A nanobody against a HAMP domain-containing histidine kinase

A site that mixes nonpolar side chains, charged groups and exposed backbone poses a chemical problem: a binder must cover the greasy patches without leaving polar groups stripped of water and unpaired. The target here, a HAMP domain-containing histidine kinase from Chitinophagaceae, offers such a site where a β-strand runs beside a helix. The binder is a 126-residue nanobody. Every structure and every verdict on binding comes from prediction, and none from measurement.

Target sequence: MKSIYFAHSSAPAPQLHVAGKAAPAVRCAKVSLHQLVSGLVQSLLPETIRRDNLVLNEIPRDLRVEADENMLAYVLWRLINGAIQSTQNECIRIEAIATDDRLIIRIKDVSTNFRHIISREYRQVLHVAEKLGGSINIENGKEYGMNAAFCISSSPVAA

Starting nanobody: QVQLVESGGGLVQAGGSLRLSCAVSGRSLSDFVMGWFRQAPGKEREFVAGIRGSGSRRYVADSAKGRFTISRDNAKNSVYLQMDSLKPEDTALYYCAAFELVGSNPRVTVADEGYWGQGTQVTVSS

A model of the two together, with the target as the first chain:
Amino acid sequence: MKSIYFAHSSAPAPQLHVAGKAAPAVRCAKVSLHQLVSGLVQSLLPETIRRDNLVLNEIPRDLRVEADENMLAYVLWRLINGAIQSTQNECIRIEAIATDDRLIIRIKDVSTNFRHIISREYRQVLHVAEKLGGSINIENGKEYGMNAAFCISSSPVAA
Amino acid sequence: QVQLVESGGGLVQAGGSLRLSCAVSGRSLSDFVMGWFRQAPGKEREFVAGIRGSGSRRYVADSAKGRFTISRDNAKNSVYLQMDSLKPEDTALYYCAAFELVGSNPRVTVADEGYWGQGTQVTVSS
Repeated sequence: MKSIYFAHSSAPAPQLHVAGKAAPAVRCAKVSLHQLVSGLVQSLLPETIRRDNLVLNEIPRDLRVEADENMLAYVLWRLINGAIQSTQNECIRIEAIATDDRLIIRIKDVSTNFRHIISREYRQVLHVAEKLGGSINIENGKEYGMNAAFCISSSPVAA
Repeated sequence: QVQLVESGGGLVQAGGSLRLSCAVSGRSLSDFVMGWFRQAPGKEREFVAGIRGSGSRRYVADSAKGRFTISRDNAKNSVYLQMDSLKPEDTALYYCAAFELVGSNPRVTVADEGYWGQGTQVTVSS
């Protein structure tokens, strides 16, 4: 299967590797979430610079989780790209909160335009999130914007 | 070893002013994007303002625009938050943070979480 590409980014999108690796339902690895997100944000530098956005990776450096890294990267790339595309001259903050049985990754202060920006691809993004045992919620609790929250059932792994 | 030490917090009446300071040791300010964050009881930590350690780029959250000013003094390796027209809802623990700049491009505005201070309390009485 061909890579899934975003029309609005010059950076290559992470590929969803489904073909040729049938059957193993979960390819969990210990993932440094900070390093993963740092790499995704670096792949989006041209667009971030063009829109004059500040992106802060607020994920603790020692937070590791067991998850399928390719699926995790796919969902996060789509959400981060959508946040960058929906904002101008703003600070986009990426944080993660881990509990005993859940990981919540939040992209804070996205524009209300975020939902429109990701709408074409949202169904597939949601589908992959569900394969990770998770969900995506776009939170409207702020006066000036929204948060995109990606929650998965996962335990943090000791560093 | 990088350390961040905040100071300047305290109790102030609504409408008043405070100036927070953040002294950075161990590395040059110019390596970072410096930020101020705050966390009120029962609320999430939120971004207040940020400044590149070199150049002129500054970022201010909408809740603070027109009231708070971020600045730096590279000779003292310090960052400041001038808070004016304070309101009771500004009451929070204020943290200084230093984020690693990603890449060598002088226009890069992407940063990784690096270092946090212990925080300084700001209490605004009504």

Residues are numbered sequentially along each chain, without an antibody numbering scheme. Each mutant is made from the running best, initially the starting nanobody, and compared with it.

Mutant 1. The binder takes two swaps, tyrosine 59 to glutamine in CDR2 and alanine 111 to tryptophan in CDR3. Tyr59 rests against target Leu54, while Ala111 forms backbone hydrogen bonds with target Val55 and Asn57. The mutant underperforms badly in silico and is dropped. No reliable binding pose emerges. Glutamine may cover the leucine poorly, or tryptophan may crowd the paired backbones, but the two effects cannot be separated.

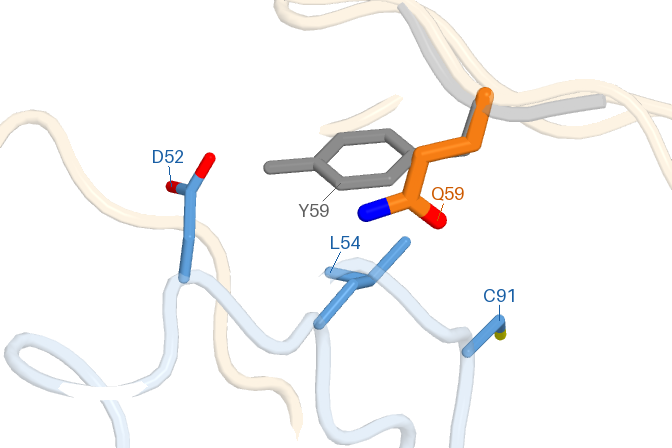
Tyrosine 59 to glutamine, laid onto the earlier pose near target Asp52, Leu54 and Cys91, with the old side chain gray, the new one orange and target residues blue. Throughout, dashed lines are the polar contacts of just the one model drawn; the description keeps to bonds found in a majority of the models.

Mutant 2. In CDR3, the swap is glycine 114 to aspartate, at a position with no lasting target contact. The change is computed to be roughly neutral and is not kept. Asp114 also finds no steady partner, which suggests that its charge contributes little here.

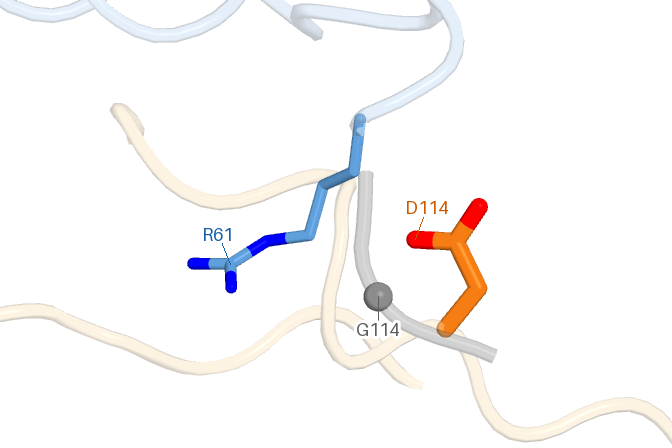
Glycine 114 to aspartate, shown with target Arg61.

Mutant 3. This mutant combines tyrosine 59 to glutamate with valine 102 to isoleucine in CDR3. The original side chains touch target Leu54 and Gln42, respectively. The pair is predicted to destabilize the complex severely and is discarded. The model cannot place the binder with confidence. A carboxylate seems a poor substitute for an aromatic ring beside a leucine, although the larger residue at 102 may share the blame.

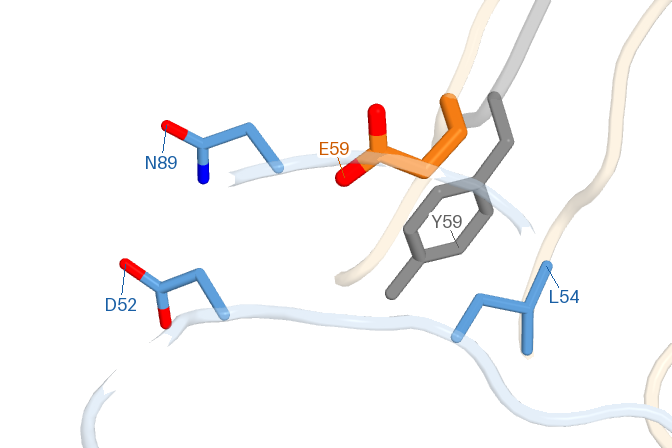
Tyrosine 59 to glutamate, shown with target Asp52, Leu54 and Asn89.

Mutant 4. The swaps are tyrosine 59 to valine and, in CDR3, phenylalanine 99 to aspartate. The two rings lie against target Leu54 and Leu56, neighbors on one face of the strand. By the score, the mutant is far inferior, and the starting design stands. Its pose is uncertain, plausibly because both leucines lose their aromatic cover. Glutamine, glutamate and valine at 59 have all accompanied large losses, but always alongside a second swap.

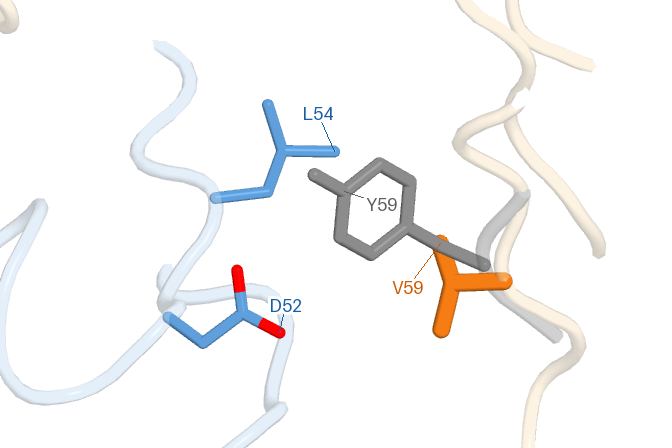
Tyrosine 59 to valine, laid onto the earlier pose near target Asp52 and Leu54.

Mutant 5. Here the only swap is phenylalanine 99 to isoleucine, replacing the ring that meets target Leu56. It is computed to be unfavorable, and Phe99 stays. Again there is no dependable pose. Since isoleucine is also nonpolar, the position probably needs the reach or flat face of phenylalanine as well as its hydrophobicity.

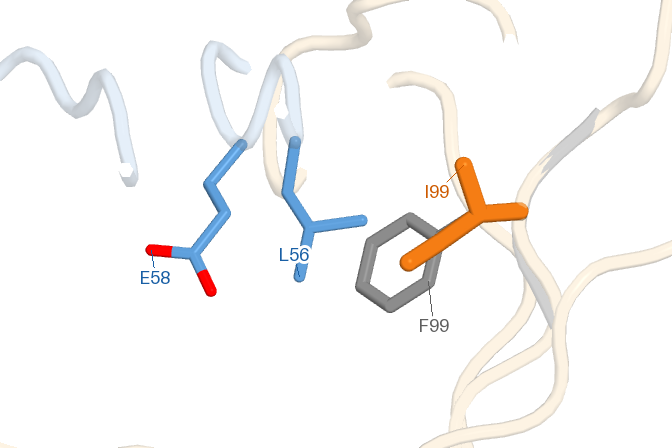
Phenylalanine 99 to isoleucine, laid onto the earlier pose near target Leu56 and Glu58.

Mutant 6. The swap is aspartate 112 to isoleucine in CDR3, where the aspartate leans on target His34. This mutant outperforms the starting design in silico and becomes the running best. Ile112 keeps the His34 contact and extends to target Asn57 and Arg61, while binder Phe99 gains a contact with target Glu58. Those partners are polar, but a histidine ring and an arginine's carbon chain offer surfaces that suit a hydrocarbon. Isoleucine likely covers them without the cost of desolvating a carboxylate.

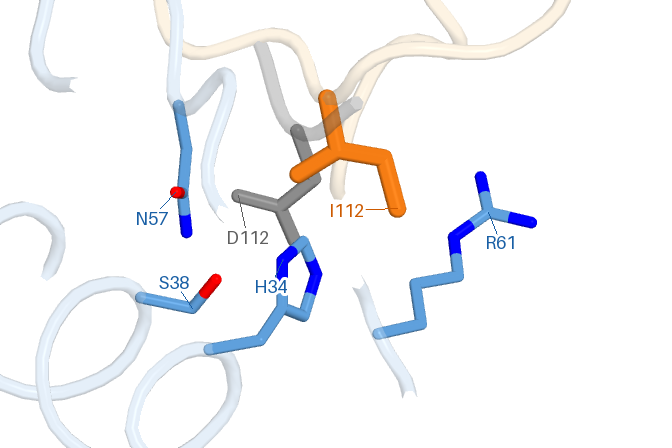
Aspartate 112 to isoleucine, shown with target His34, Ser38, Asn57 and Arg61.

Mutant 7. In CDR3, valine 110 to serine alters the side chain that sits against Val41 of the target helix. The swap is predicted to destabilize the complex and is rejected. Ser110 only grazes target Val41, Leu45, Thr48 and Val55. New contacts from binder Arg57 to target Asp52 and from binder Tyr59 to target Asn89 do not compensate. A small polar side chain probably leaves this largely nonpolar hollow underfilled.

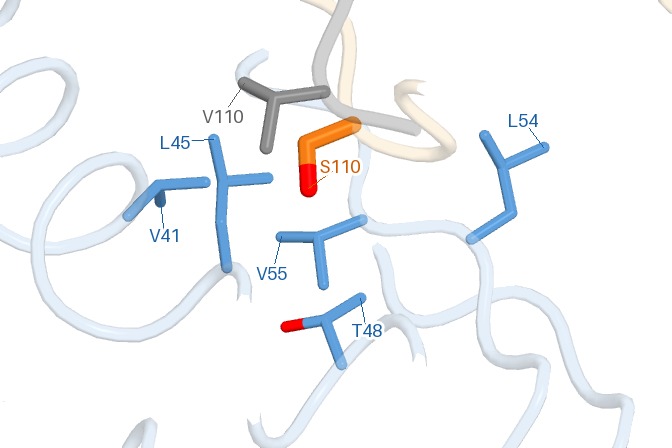
Valine 110 to serine, shown with target Val41, Leu45, Thr48, Leu54 and Val55.

Mutant 8. Valine 110 to serine is now paired with asparagine 105 to glycine, also in CDR3. Val110 touches target Val41, whereas Asn105 has no steady partner. The mutant is about level with the running best by the score and is not adopted. Ser110 makes the same glancing contacts as before, the same two contacts appear elsewhere, and Gly105 engages nothing consistently. Glycine may offset the serine's cost by relaxing the loop, but the contacts do not explain the recovery.

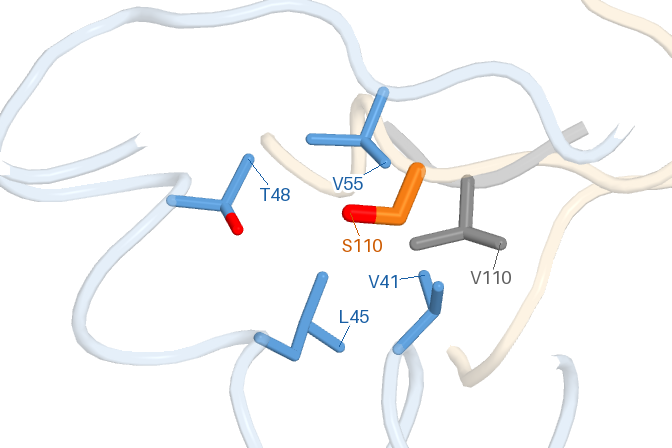
Valine 110 to serine in the double mutant, shown with target Val41, Leu45, Thr48 and Val55.

Mutant 9. Two adjacent binder positions change, alanine 111 to isoleucine and isoleucine 112 to valine. Ala111 pairs its backbone with target Val55 and Asn57, and Ile112 touches target His34, Asn57 and Arg61. The combination is computed to be strongly unfavorable and is set aside. No trustworthy pose remains. As with tryptophan, extra bulk at 111 may obstruct backbone pairing, though shortening residue 112 could also matter.

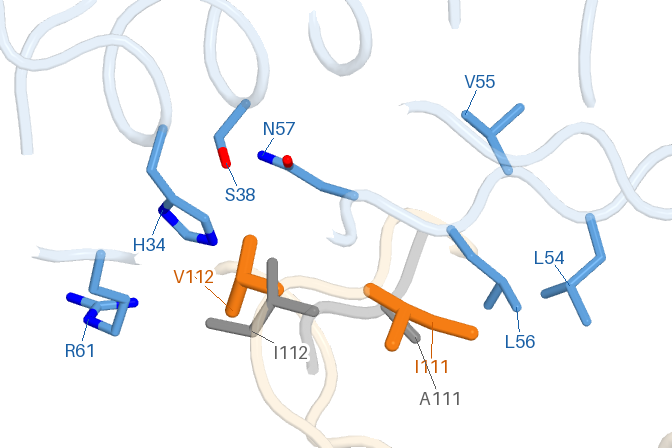
Alanine 111 to isoleucine and isoleucine 112 to valine, shown with target His34, Ser38, Leu54 to Asn57, and Arg61.

Mutant 10. The swap is threonine 109 to alanine in CDR3. Thr109 hydrogen-bonds to the backbone of target Asn53, touches target Leu54 and pairs its own backbone with target Val55. Predicted stability is essentially unchanged, and the running best is retained. Ala109 keeps only the Val55 bond, while binder Phe47 gains contact with target Arg93, and binder Tyr59 with target Asn89 and Glu90. The threonine hydroxyl thus appears dispensable, perhaps helped by these gains.

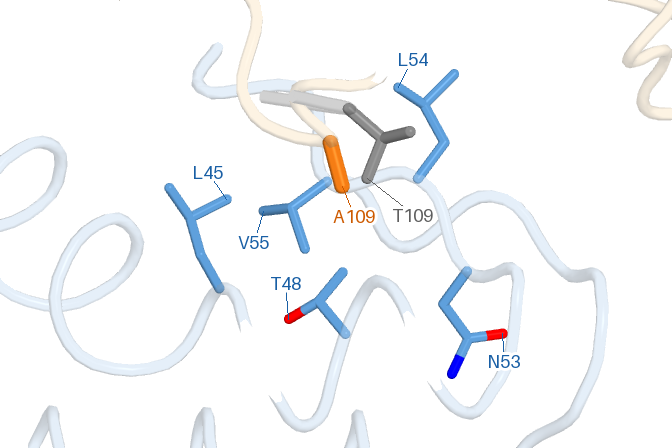
Threonine 109 to alanine, shown with target Leu45, Thr48, Asn53, Leu54 and Val55.

Mutant 11. This mutant carries glycine 103 to threonine and threonine 109 to proline, both in CDR3. Gly103 has no stable contact, while Thr109 engages target Asn53, Leu54 and Val55. The pair is predicted to stabilize the complex, and both swaps enter the running best. Pro109 touches target Ile49 and Leu54 and keeps the Val55 backbone bond, for which it can still supply a carbonyl. Thr103 has no steady partner. The Asn53 bond disappears, as do the links from binder Arg45, Tyr59 and Ile112 to target Arg93, Asn53 and Asn57, respectively. Proline may add nonpolar contact and stiffen the loop, but it cannot be credited apart from Thr103.

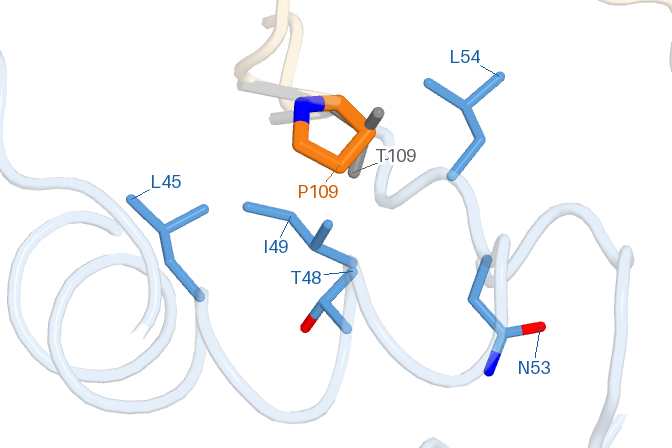
Threonine 109 to proline, shown with target Leu45, Thr48, Ile49, Asn53 and Leu54.

Mutant 12. The swaps are arginine 58 to lysine in CDR2 and asparagine 105 to leucine in CDR3. Arg58 merely brushes target Asn89, and Asn105 makes no regular contact. The mutant underperforms by a wide margin in silico and goes no further. Its placement on the target is unreliable. Such sparse original contacts do not explain the loss, which may reflect altered loop shape.

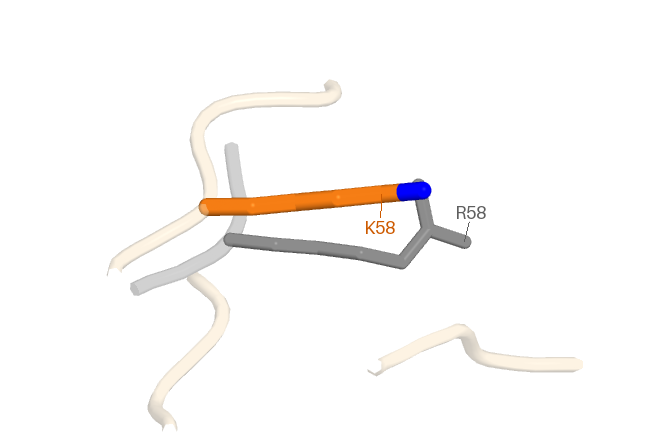
Arginine 58 to lysine, with no target residue close enough to be drawn.

Mutant 13. Valine 110 to serine is combined with isoleucine 112 to threonine. In the running best, Val110 meets target Val41, and Ile112 meets target His34 and Arg61. The result is far inferior by the score, so neither swap is kept. The prediction settles on no convincing pose. Making both side chains smaller and more polar probably weakens the nonpolar support on either side of binder Ala111.

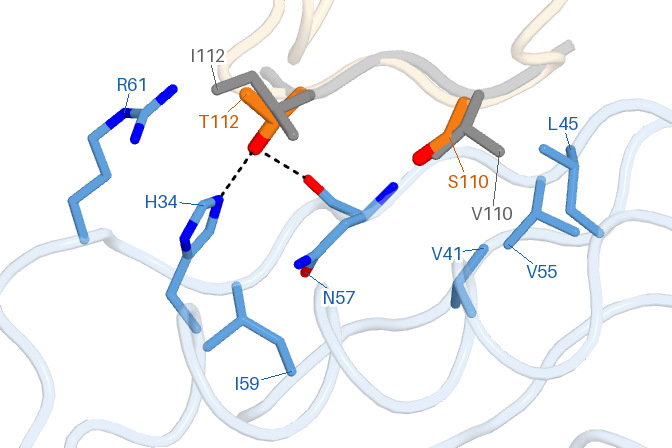
Valine 110 to serine and isoleucine 112 to threonine, shown with target residues including His34, Val41, Leu45, Val55 and Arg61.

Mutant 14. CDR2 takes two swaps, glycine 53 to proline and arginine 57 to lysine. Gly53 has no persistent contact, while Arg57 touches target Asp52 and hydrogen-bonds to target Asn89. The pair is computed to be favorable, making this the running best. Lys57 preserves both interactions and adds a salt bridge to Asp52, and Pro53 has no steady target contact. Lysine may place its charge better and proline may preorganize the loop, but their shares are unknown.

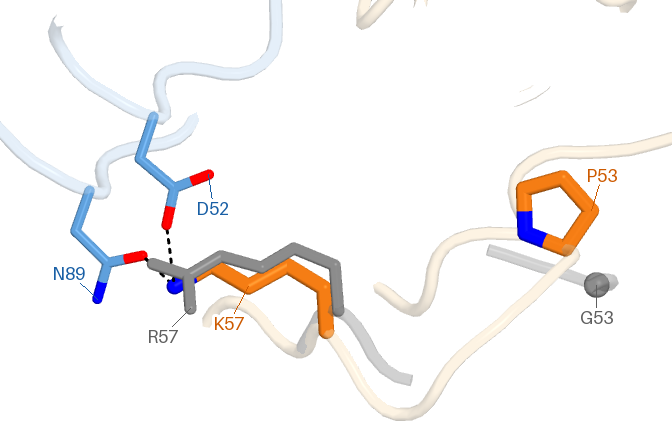
Arginine 57 to lysine and glycine 53 to proline, shown with target Asp52 and Asn89.

Mutant 15. The swaps are valine 110 to serine and glutamate 113 to alanine in CDR3. Val110 touches target Val41, and the Glu113 backbone hydrogen-bonds to target Asn57 and Arg61. The mutant is predicted to destabilize the complex greatly and is discarded. Ser110 only skims target Val41, Leu45, Thr48, Leu54 and Val55, and Ala113 keeps the Asn57 bond but loses the one to Arg61. Binder Tyr59 and Ile112 regain contacts with target Asn53 and Asn57, respectively. The underfilled hollow and the lost bond may together account for the decline.

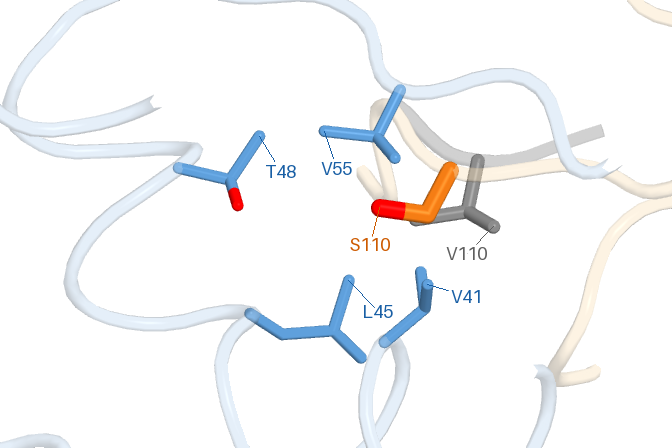
Valine 110 to serine, shown with target Val41, Leu45, Thr48 and Val55.

The overall best is mutant 14, which far outperforms the starting nanobody in silico and has a confidently predicted interface. It carries five swaps: glycine 53 to proline, arginine 57 to lysine, glycine 103 to threonine, threonine 109 to proline and aspartate 112 to isoleucine.

Final nanobody: QVQLVESGGGLVQAGGSLRLSCAVSGRSLSDFVMGWFRQAPGKEREFVAGIRPSGSKRYVADSAKGRFTISRDNAKNSVYLQMDSLKPEDTALYYCAAFELVTSNPRVPVAIEGYWGQGTQVTVSS

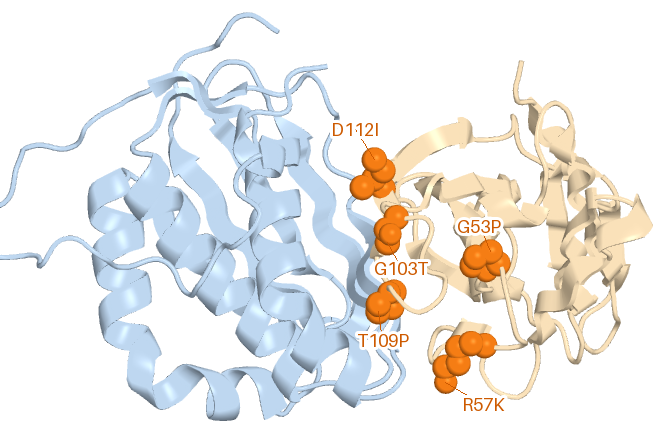
The whole final complex, with the target pale blue, the binder pale orange and the side chains that differ from the start as orange spheres.

For this target, the predictions favor a CDR3 whose backbone at 109, 111 and 113 pairs with target Val55 and Asn57. Nonpolar side chains support that pairing: proline at 109 against target Ile49 and Leu54, valine at 110 against target Val41, and isoleucine at 112 against target His34 and Arg61. Binder Phe99 and Tyr59 provide aromatic cover for target Leu56 and Leu54, and binder Lys57 complements target Asp52. Of these side-chain preferences, only those at 99, 110 and 112 rest on single swaps.

The predictions discourage removing either aromatic ring, adding bulk at 111, or putting small polar residues at 110 and 112, although Gly105 appears to offset serine at 110. They also advise care with binder Arg58, Asn105 and Glu113, since mutants that alter them can lose heavily even when few contacts are at stake.